# Swapping side chains on a nanobody against an actinomycete protein

The target was an NAD(P)-binding domain-containing protein from Actinomycetes.

Target sequence: MLADQGETLTLFARDTSRIHAVPEGAAVIQGDVNDRVTLAQAVRGQDVVYANLAGDIDRQAQAVVETMQAEGVQRLIFVTALGIYREVPGAFGRWNRDTIGEATLDTYAAASDTVEASTLDYTVLRPAWLSDADEINYQTTRRDEPFRGTTVSRRSVAALVADLVANPDTHIRENLGVNKPSTDGDRPVW

Starting nanobody, numbered sequentially like the target: QVQLVESGGGSVQAGGSLRLSCAASGSVFSINDMGWYRQAPGKQRELVAAITREGRTDYADFVKGRFTISRDNAKNTVYLQMNSLKPEDTAVYYCKATLYFGLNDDSAIHYWGQGTQVTVSS

This is the structural model for those sequences.
């Protein structure tokens, strides 16, 4: 999919041990994004940066944004999680916040705010709870509408990322919830 | 919330076998990863075996083919068949279940069982 577009992609993950299906034309760098030299080398000359951060992600988001701006790379796909804006309704929203924790959600929200305050051509993704189902079946919701559903497959999120890389002018400066249709409930529906 | 209940522990002579079970209850949903950990007195908790919902397995090196993990998704139950047991396998064995809410490994919620004692006499 990605090779068909002729674009280069840098995959950033703090821990690359779980990455075993890297799209053709993408680079994966195992390292701490706080190493600014390594980060700049990974970003330089890339068409798209995909960031899936862990740990101190608000500081890491700042590093990614600053480095991309310094290197002149504009397209960012940034992964967060459902519930960071209290956008998940009802009993599921309450369960979600209690389960993930307010501090964790606040950290993701701060990272997203950093990305959205930048001049980058970003797309923020807020996936639902993840399944390993072998399917591509998802819908998206805007930041300003209630989050729908409770689950989504990892393959579905990967397909959305591939679509964004292949169509770089789509969903610019948007923040999308991502879920499997018809999975509403008070708890994750698999 | 998800509760994990282990069973099947006990005492056995070296060379013997035990079969551990862990049933998930509370909320009825498919858990992505399930696994077994163990902790001997004064030691850190260590992975024994893990299995994904789709059946992919991962074993600690010390298992060396003696243990087999399996799961029954319809019952939300994971099993550990333990053969050729050694005294050094003596530990409390804990069931673990994991749900993921982000695309990285740190975006996970872990549920732990209370543990079941396995004692292997020489």
């Amino acid at each position: 999919m990605l090779a068909d577009q002729g674009e280069t992609l840098t995959l950033f993950a703090r821990d690359t041990s779980r990455i075993h299906a890297v799209p053709e034309g993408a680079a994966v760098i195992q390292g701490d994004v706080n190493d600014r030299v390594t980060l700049a080398q990974a970003v330089r000359g890339q068409d798209v940066v995909y960031a899936n951060l862990a740990g101190d992600i608000d500081r890491q988001a700042q590093a990614v944004v600053e480095t991309m701006q310094a290197e002149g790379v504009q397209r960012l796909i940034f992964v967060t999680a459902l519930g960071i804006y209290r956008e998940v309704p009802g009993a599921f929203g309450r369960w979600n916040r209690d389960t993930i924790g307010e501090a964790t959600l606040d950290t993701y929200a701060a990272a997203s705010d950093t990305v959205e305050a930048s001049t980058l051509d970003y797309t923020v993704l807020r996936p639902a709870w993840l399944s390993d189902a072998d399917e591509i079946n998802y819908q998206t919701t805007r930041r300003d509408e209630p989050f729908r559903g409770t689950t989504v497959s990892r393959r579905s999120v990967a397909a959305l990322v591939a679509d964004l890389v292949a169509n770089p002018d789509t969903h610019i400066r948007e923040n999308l919830g991502v879920n499997k249709p018809s999975t509403d409930g008070d708890r994750p529906v698999w | 919330q998800v509760q994990l209940v282990e069973s099947g522990g006990g005492s056995v002579q070296a060379g013997g076998s035990l079969r551990l079970s862990c049933a998930a209850s509370g909320s009825v949903f498919s858990i992505n990863d399930m696994g077994w950990y163990r902790q001997a007195p004064g030691k850190q908790r260590e992975l024994v075996a893990a299995i994904t919902r789709e059946g992919r397995t991962d074993y600690a090196d010390f298992v060396k083919g003696r243990f087999t993990i399996s799961r029954d998704n319809a019952k939300n139950t994971v099993y550990l068949q333990m053969n050729s047991l050694k005294p050094e396998d003596t530990a409390v064995y804990y069931c673990k279940a994991t749900l993921y809410f982000g695309l990285n490994d740190d975006s996970a919620i872990h549920y732990w069982g209370q543990g079941t004692q396995v004692t292997v006499s020489s």

Every structure and outcome here is a computed prediction, with no binding measurement behind it.

## The middle of CDR3

The first candidate was R53V+N104F+D106I. Binder R53 grazed target S131 and D132, while binder N104 and D106 rested on target A54, with N104 also hydrogen-bonding to the target's L53 backbone. It scored far below the starting design. No reliable pose emerged, perhaps because greasy side chains could not replace the loop's polar ones.

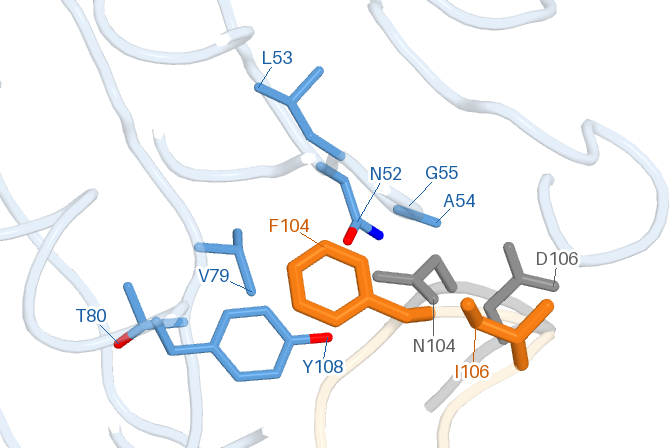
N104F and D106I near target N52, L53 and A54, with old side chains gray, new ones orange and target residues blue. Throughout, dashed lines are the polar contacts of just the one model drawn; only those that persist from model to model count as bonds in the text.

Next came R53K+L103A. Besides R53's light contact, this involved L103, which nestled against target V79, L130 and V157 and bonded to target N52 through its backbone. The pair was predicted to be strongly deleterious and could not be placed with confidence. Lysine keeps arginine's charge, so the likelier cause was alanine leaving a hydrophobic pocket unfilled.

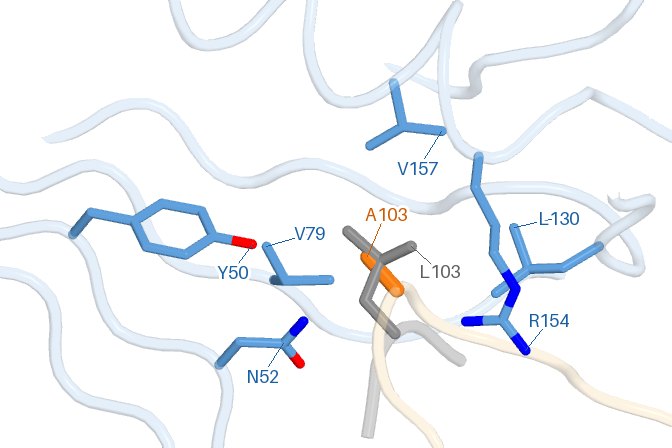
L103A among target V79, L130 and V157.

E54R+F101I+L103F changed that leucine along with E54, which lay against the like-charged target D132, and F101, which sat among target A81, I100, T104, Y108 and W129. This too scored far below the start. Its pose was uncertain, but reshaping two well-packed side chains at once plausibly spoiled the fit.

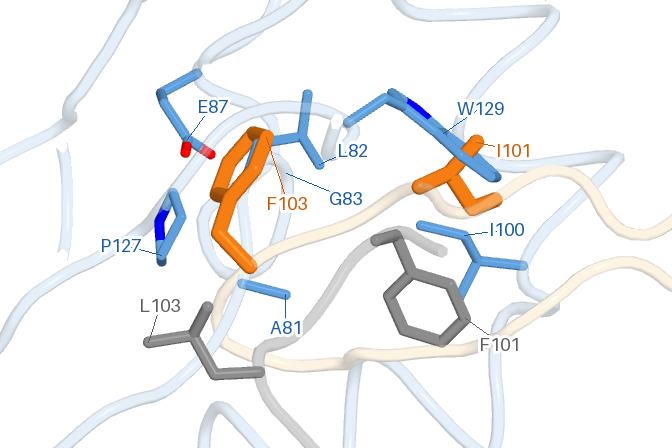
L103F and F101I, laid onto the earlier design's pose, with target A81, I100 and W129.

In N104S+D105E, the asparagine touching target L53 and A54 shrank, and an aspartate near target D15 lengthened. The candidate scored above the start and became the incumbent. S104 kept the bond to L53 and added one from its backbone to target N52, while binder F29 gained contact with target W95. E105 remained near D15, so a better fit for serine seemed likelier than relief of charge repulsion.

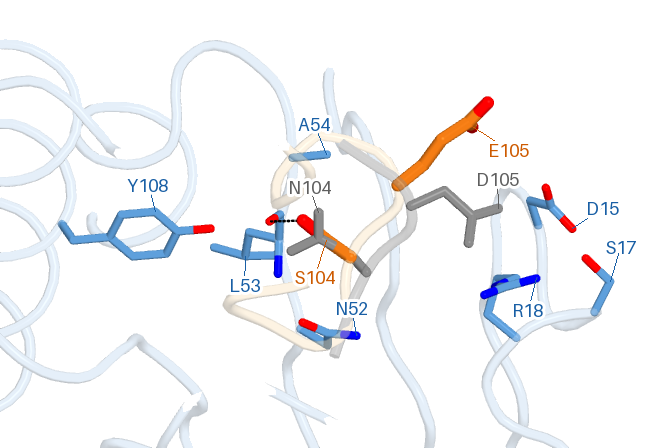
N104S and D105E with target D15, N52 and L53.

G102S+S107A+I109V followed. G102 only brushed target L130, S107 hydrogen-bonded to target Y108, and I109 leaned on target T99 and W129. The combination was predicted to be beneficial and was carried forward. S102 bonded to the target's T80 backbone, A107 merely skimmed Y108, and V109 kept isoleucine's partners. The new bond may have outweighed the losses, which also included binder F29's contact with W95 and a bond from binder E54 to the target's D132 backbone.

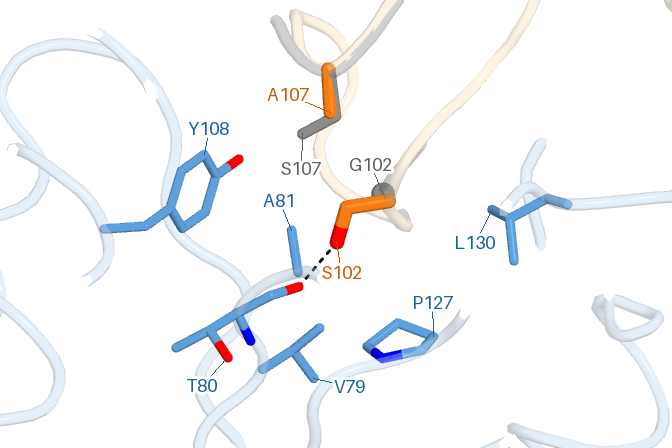
G102S and S107A near target T80, Y108 and L130.

S27V+S102F paired a CDR1 serine that had no lasting target contact with the serine now bonded to T80. It scored far below the incumbent and yielded no dependable pose. Phenylalanine lacks the hydroxyl and was probably too large for the space.

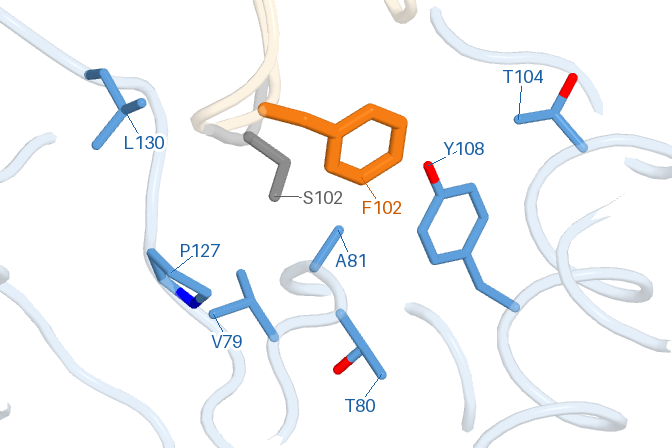
S102F beside target T80, A81 and Y108.

## CDR1 and target D132

In the incumbent, binder D33 formed a salt bridge with target R14 but also sat near the negative target D132. D33T+T98S+H110N replaced it, together with two residues that made no consistent target contact. The trio scored above the incumbent and took its place.

The pose shifted, leaving T33 just brushing D132 and the other two still without partners. Binder E54 regained its bond to the D132 backbone, and binder S104 bonded to target Y108. Removing a negative charge near D132 may have been worth the salt bridge.

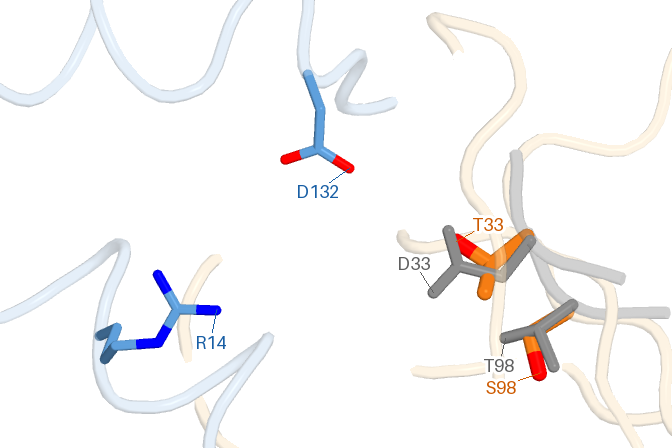
D33T and T98S, with target R14 and D132.

S30T+T33H changed that lightly engaged threonine and S30, whose backbone bonded to target W190. The pair was predicted to be beneficial and became the incumbent. T30 preserved the backbone bond, while H33 lay against target F12 and hydrogen-bonded to D132. Binder V28 also reached target R187, though S104 left target A54. Histidine probably suited this spot by offering both a ring for F12 and a donor for the carboxylate.

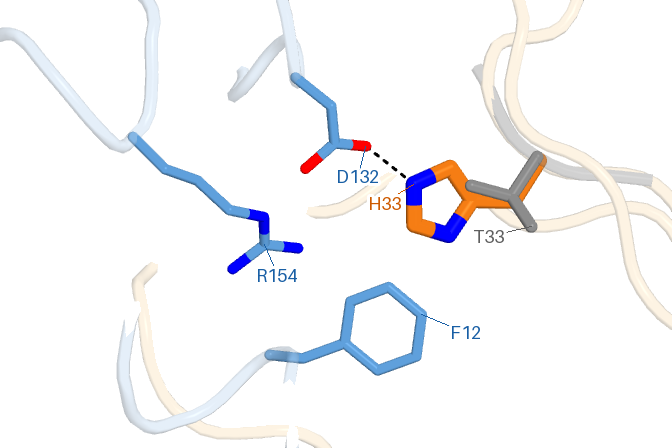
T33H with target F12, D132 and R154.

T30S+H33D+V109I restored starting residues at the positions touching target W190, F12 and D132, and T99 and W129. It scored below the incumbent. S30 kept its bond and added packing on W190, and I109 had the same partners as valine. D33, however, lost the histidine's contacts and put like charges together again, the most plausible cost. Binder V28 and F29 also let go of target R187 and P188, respectively.

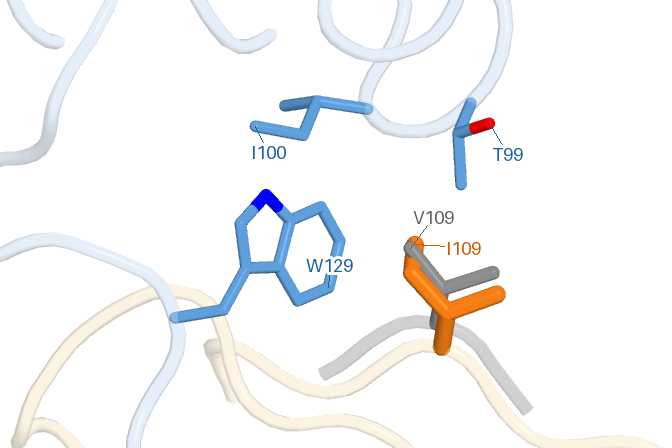
V109I with target T99, I100 and W129.

## CDR2 and the polar residues of CDR3

T52S+S102V altered a threonine resting on target D132 and the serine bonded to target T80. The prediction was strongly deleterious, with no trustworthy pose. Valine is modest in size, but it is branched and has no side-chain donor, so this site may need polarity as well as room.

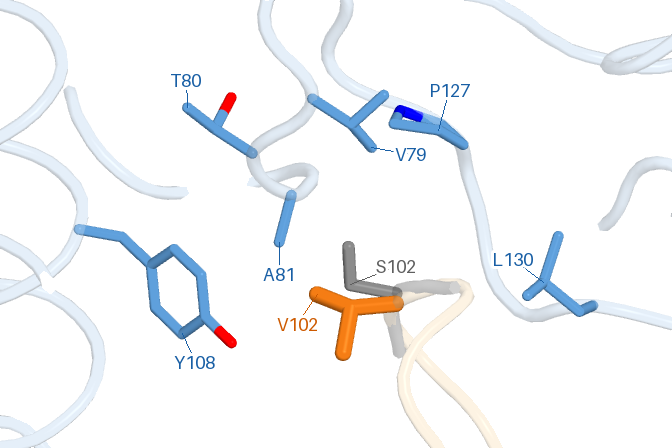
S102V near target V79, T80 and A81.

E54Y+D106T removed two acids. E54 lay on target D132 and A133 and bonded to the A133 backbone, while D106 lay on target A54 and bonded to the target's G55 backbone. The candidate fell far below the incumbent. In a shifted pose, Y54 kept the packing without the bond, T106 hardly reached A54 and G55, and binder V28 lost target R187. Those hydrogen bonds may have mattered more than the repulsion between E54 and D132.

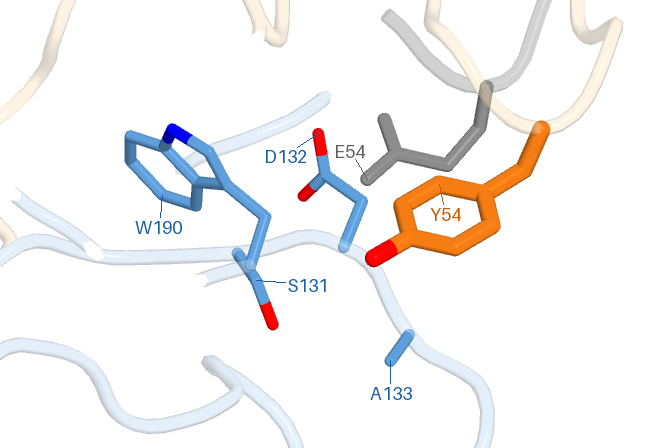
E54Y with target S131, D132 and A133.

T30S+S102N revisited the residues bonded to target W190 and T80. It scored below the incumbent. Both bonds survived, and N102 even added a bond to target N52 and contact with Y108. But the pose moved, separating binder F29 from target P188, H33 from F12, and L103 from V79. The larger asparagine may have made its contacts at the expense of the wider fit.

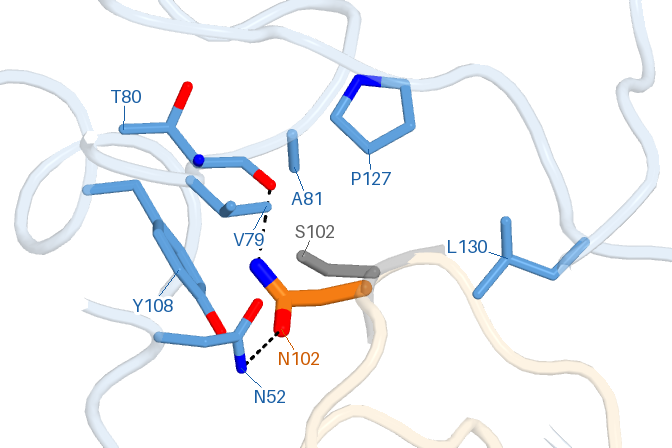
S102N with target N52, T80 and Y108.

E54Q+E105S neutralized the glutamate beside target D132 and A133 and another that by then touched and hydrogen-bonded to target T10. The swaps were predicted to be deleterious. As the binder shifted, Q54 retained only packing on A133, S105 had no stable partner, and H33 left target F12. Again, shedding acids came with lost hydrogen bonds, a likely source of the drop.

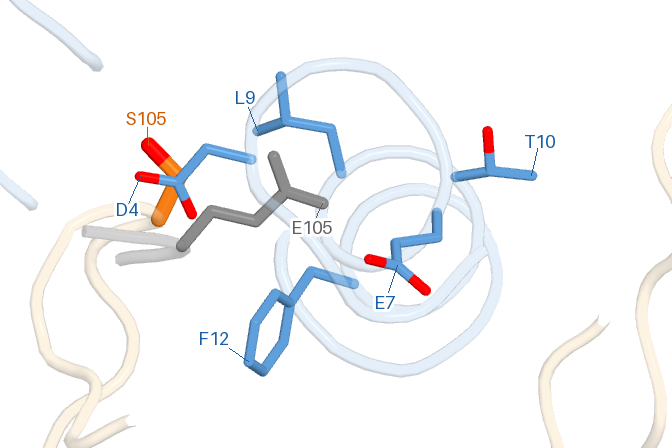
E105S near target L9, T10 and F12.

## The hydrophobic residues of CDR3

L99W+S104N enlarged a leucine touching target W95 and W129 and a serine whose backbone bonded to target N52. This candidate came in below the incumbent. N104 kept that bond and added contacts with the N52 backbone and target A54, but W99 retained only W129. The pose changed, and binder V28 and H33 lost target R187 and F12. The extra bulk may have nudged CDR1 out of place.

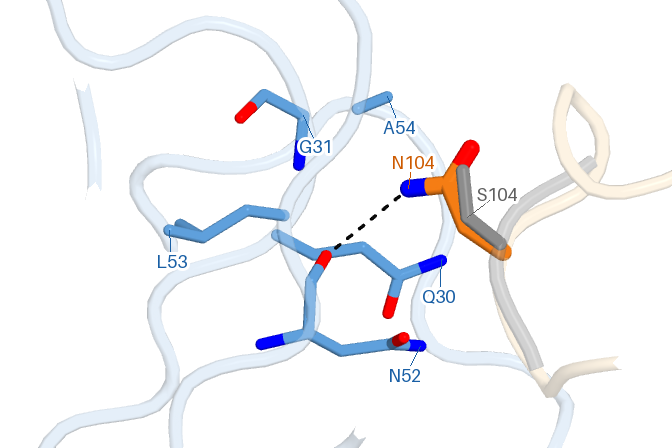
S104N with target N52, L53 and A54.

L99I+Y100G+F101P rewrote a continuous stretch. L99 touched the target's W95 and W129, Y100 lay on target L130 and paired with it backbone to backbone, and F101 filled the site between target A81, I100, T104, Y108 and W129. The result scored far below the incumbent, and its placement was unresolved. Glycine and proline removed two aromatic rings and probably disturbed the backbone geometry needed for pairing.

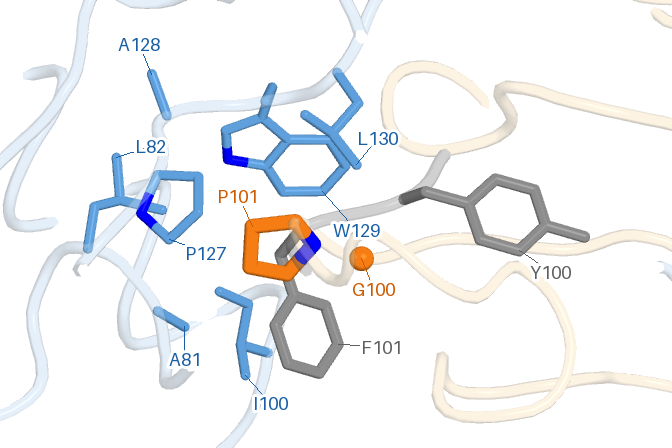
F101P and Y100G near target A81, W129 and L130.

F29Y+L99K+F101Y changed L99 and F101 in those same sites, plus F29, which lay against target W95, R187 and P188. It was predicted to be strongly deleterious, with no convincing pose. Each swap brought a hydroxyl or a charge to a largely nonpolar contact, where giving up water would be expected to carry a cost.

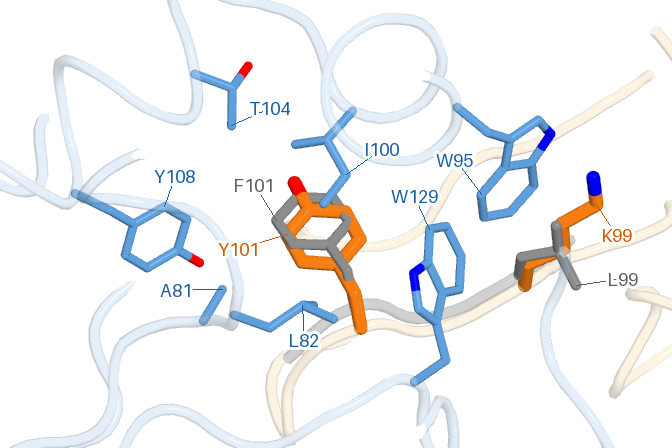
F101Y and L99K with target W95, Y108 and W129.

E54S+L103R+V109I involved the glutamate on target D132 and A133, the leucine among target V79, L130 and V157, and the valine on target T99 and W129. It scored far below the incumbent.

S54 lost steady contact, while I109 kept valine's partners. R103 bonded to target Y50 and the R154 backbone but kept only V157 of leucine's packing partners. In the shifted pose, binder S102 gained a bond to target N52, but F29 lost target W95 and R187, and H33 lost F12. New hydrogen bonds apparently could not make up for the lost packing and a charge in a hydrophobic pocket.

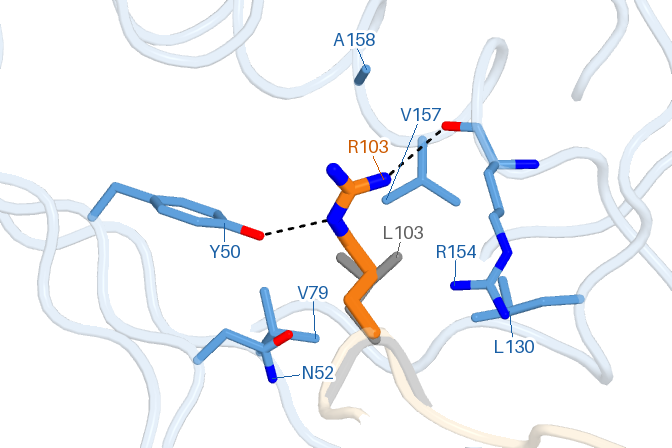
L103R with target Y50, R154 and V157.

## The whole interface

The best design was the incumbent established by S30T+T33H. Relative to the start, it carried S30T+D33H+T98S+G102S+N104S+D105E+S107A+I109V+H110N. It scored far above the starting nanobody, and its predicted interface was confident.

Final sequence: QVQLVESGGGSVQAGGSLRLSCAASGSVFTINHMGWYRQAPGKQRELVAAITREGRTDYADFVKGRFTISRDNAKNTVYLQMNSLKPEDTAVYYCKASLYFSLSEDAAVNYWGQGTQVTVSS

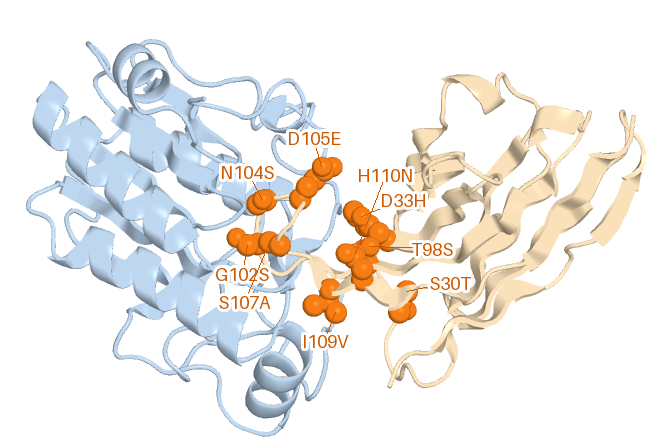
The final complex, with the target pale blue, the binder pale orange and side chains that differ from the start as orange spheres.

No swap was tested alone, so the lessons for individual positions are inferences. The predictions favor a hydrophobic CDR3 core: binder L99 against target W95 and W129, F101 between target A81, I100 and Y108, and L103 against target V79, L130 and V157. Binder Y100 pairs with the L130 backbone, and V109 covers target T99 and W129.

Around that core, they favor small polar serines at binder 102 and 104, bonded to target T80 and N52. Acids at binder 54, 105 and 106 supply hydrogen bonds to target A133, T10 and G55. In CDR1, the preferred arrangement has histidine at 33 bridging target F12 and D132, phenylalanine at 29 against target W95, R187 and P188, and the backbone of 30 bonded to target W190.

The predictions argue against resizing the core side chains or making them polar, enlarging 102 or 104, and placing aspartate at 33. They also discourage removing an acid just because a like charge is nearby: binder E54 sat beside target D132, yet every candidate that replaced it scored lower.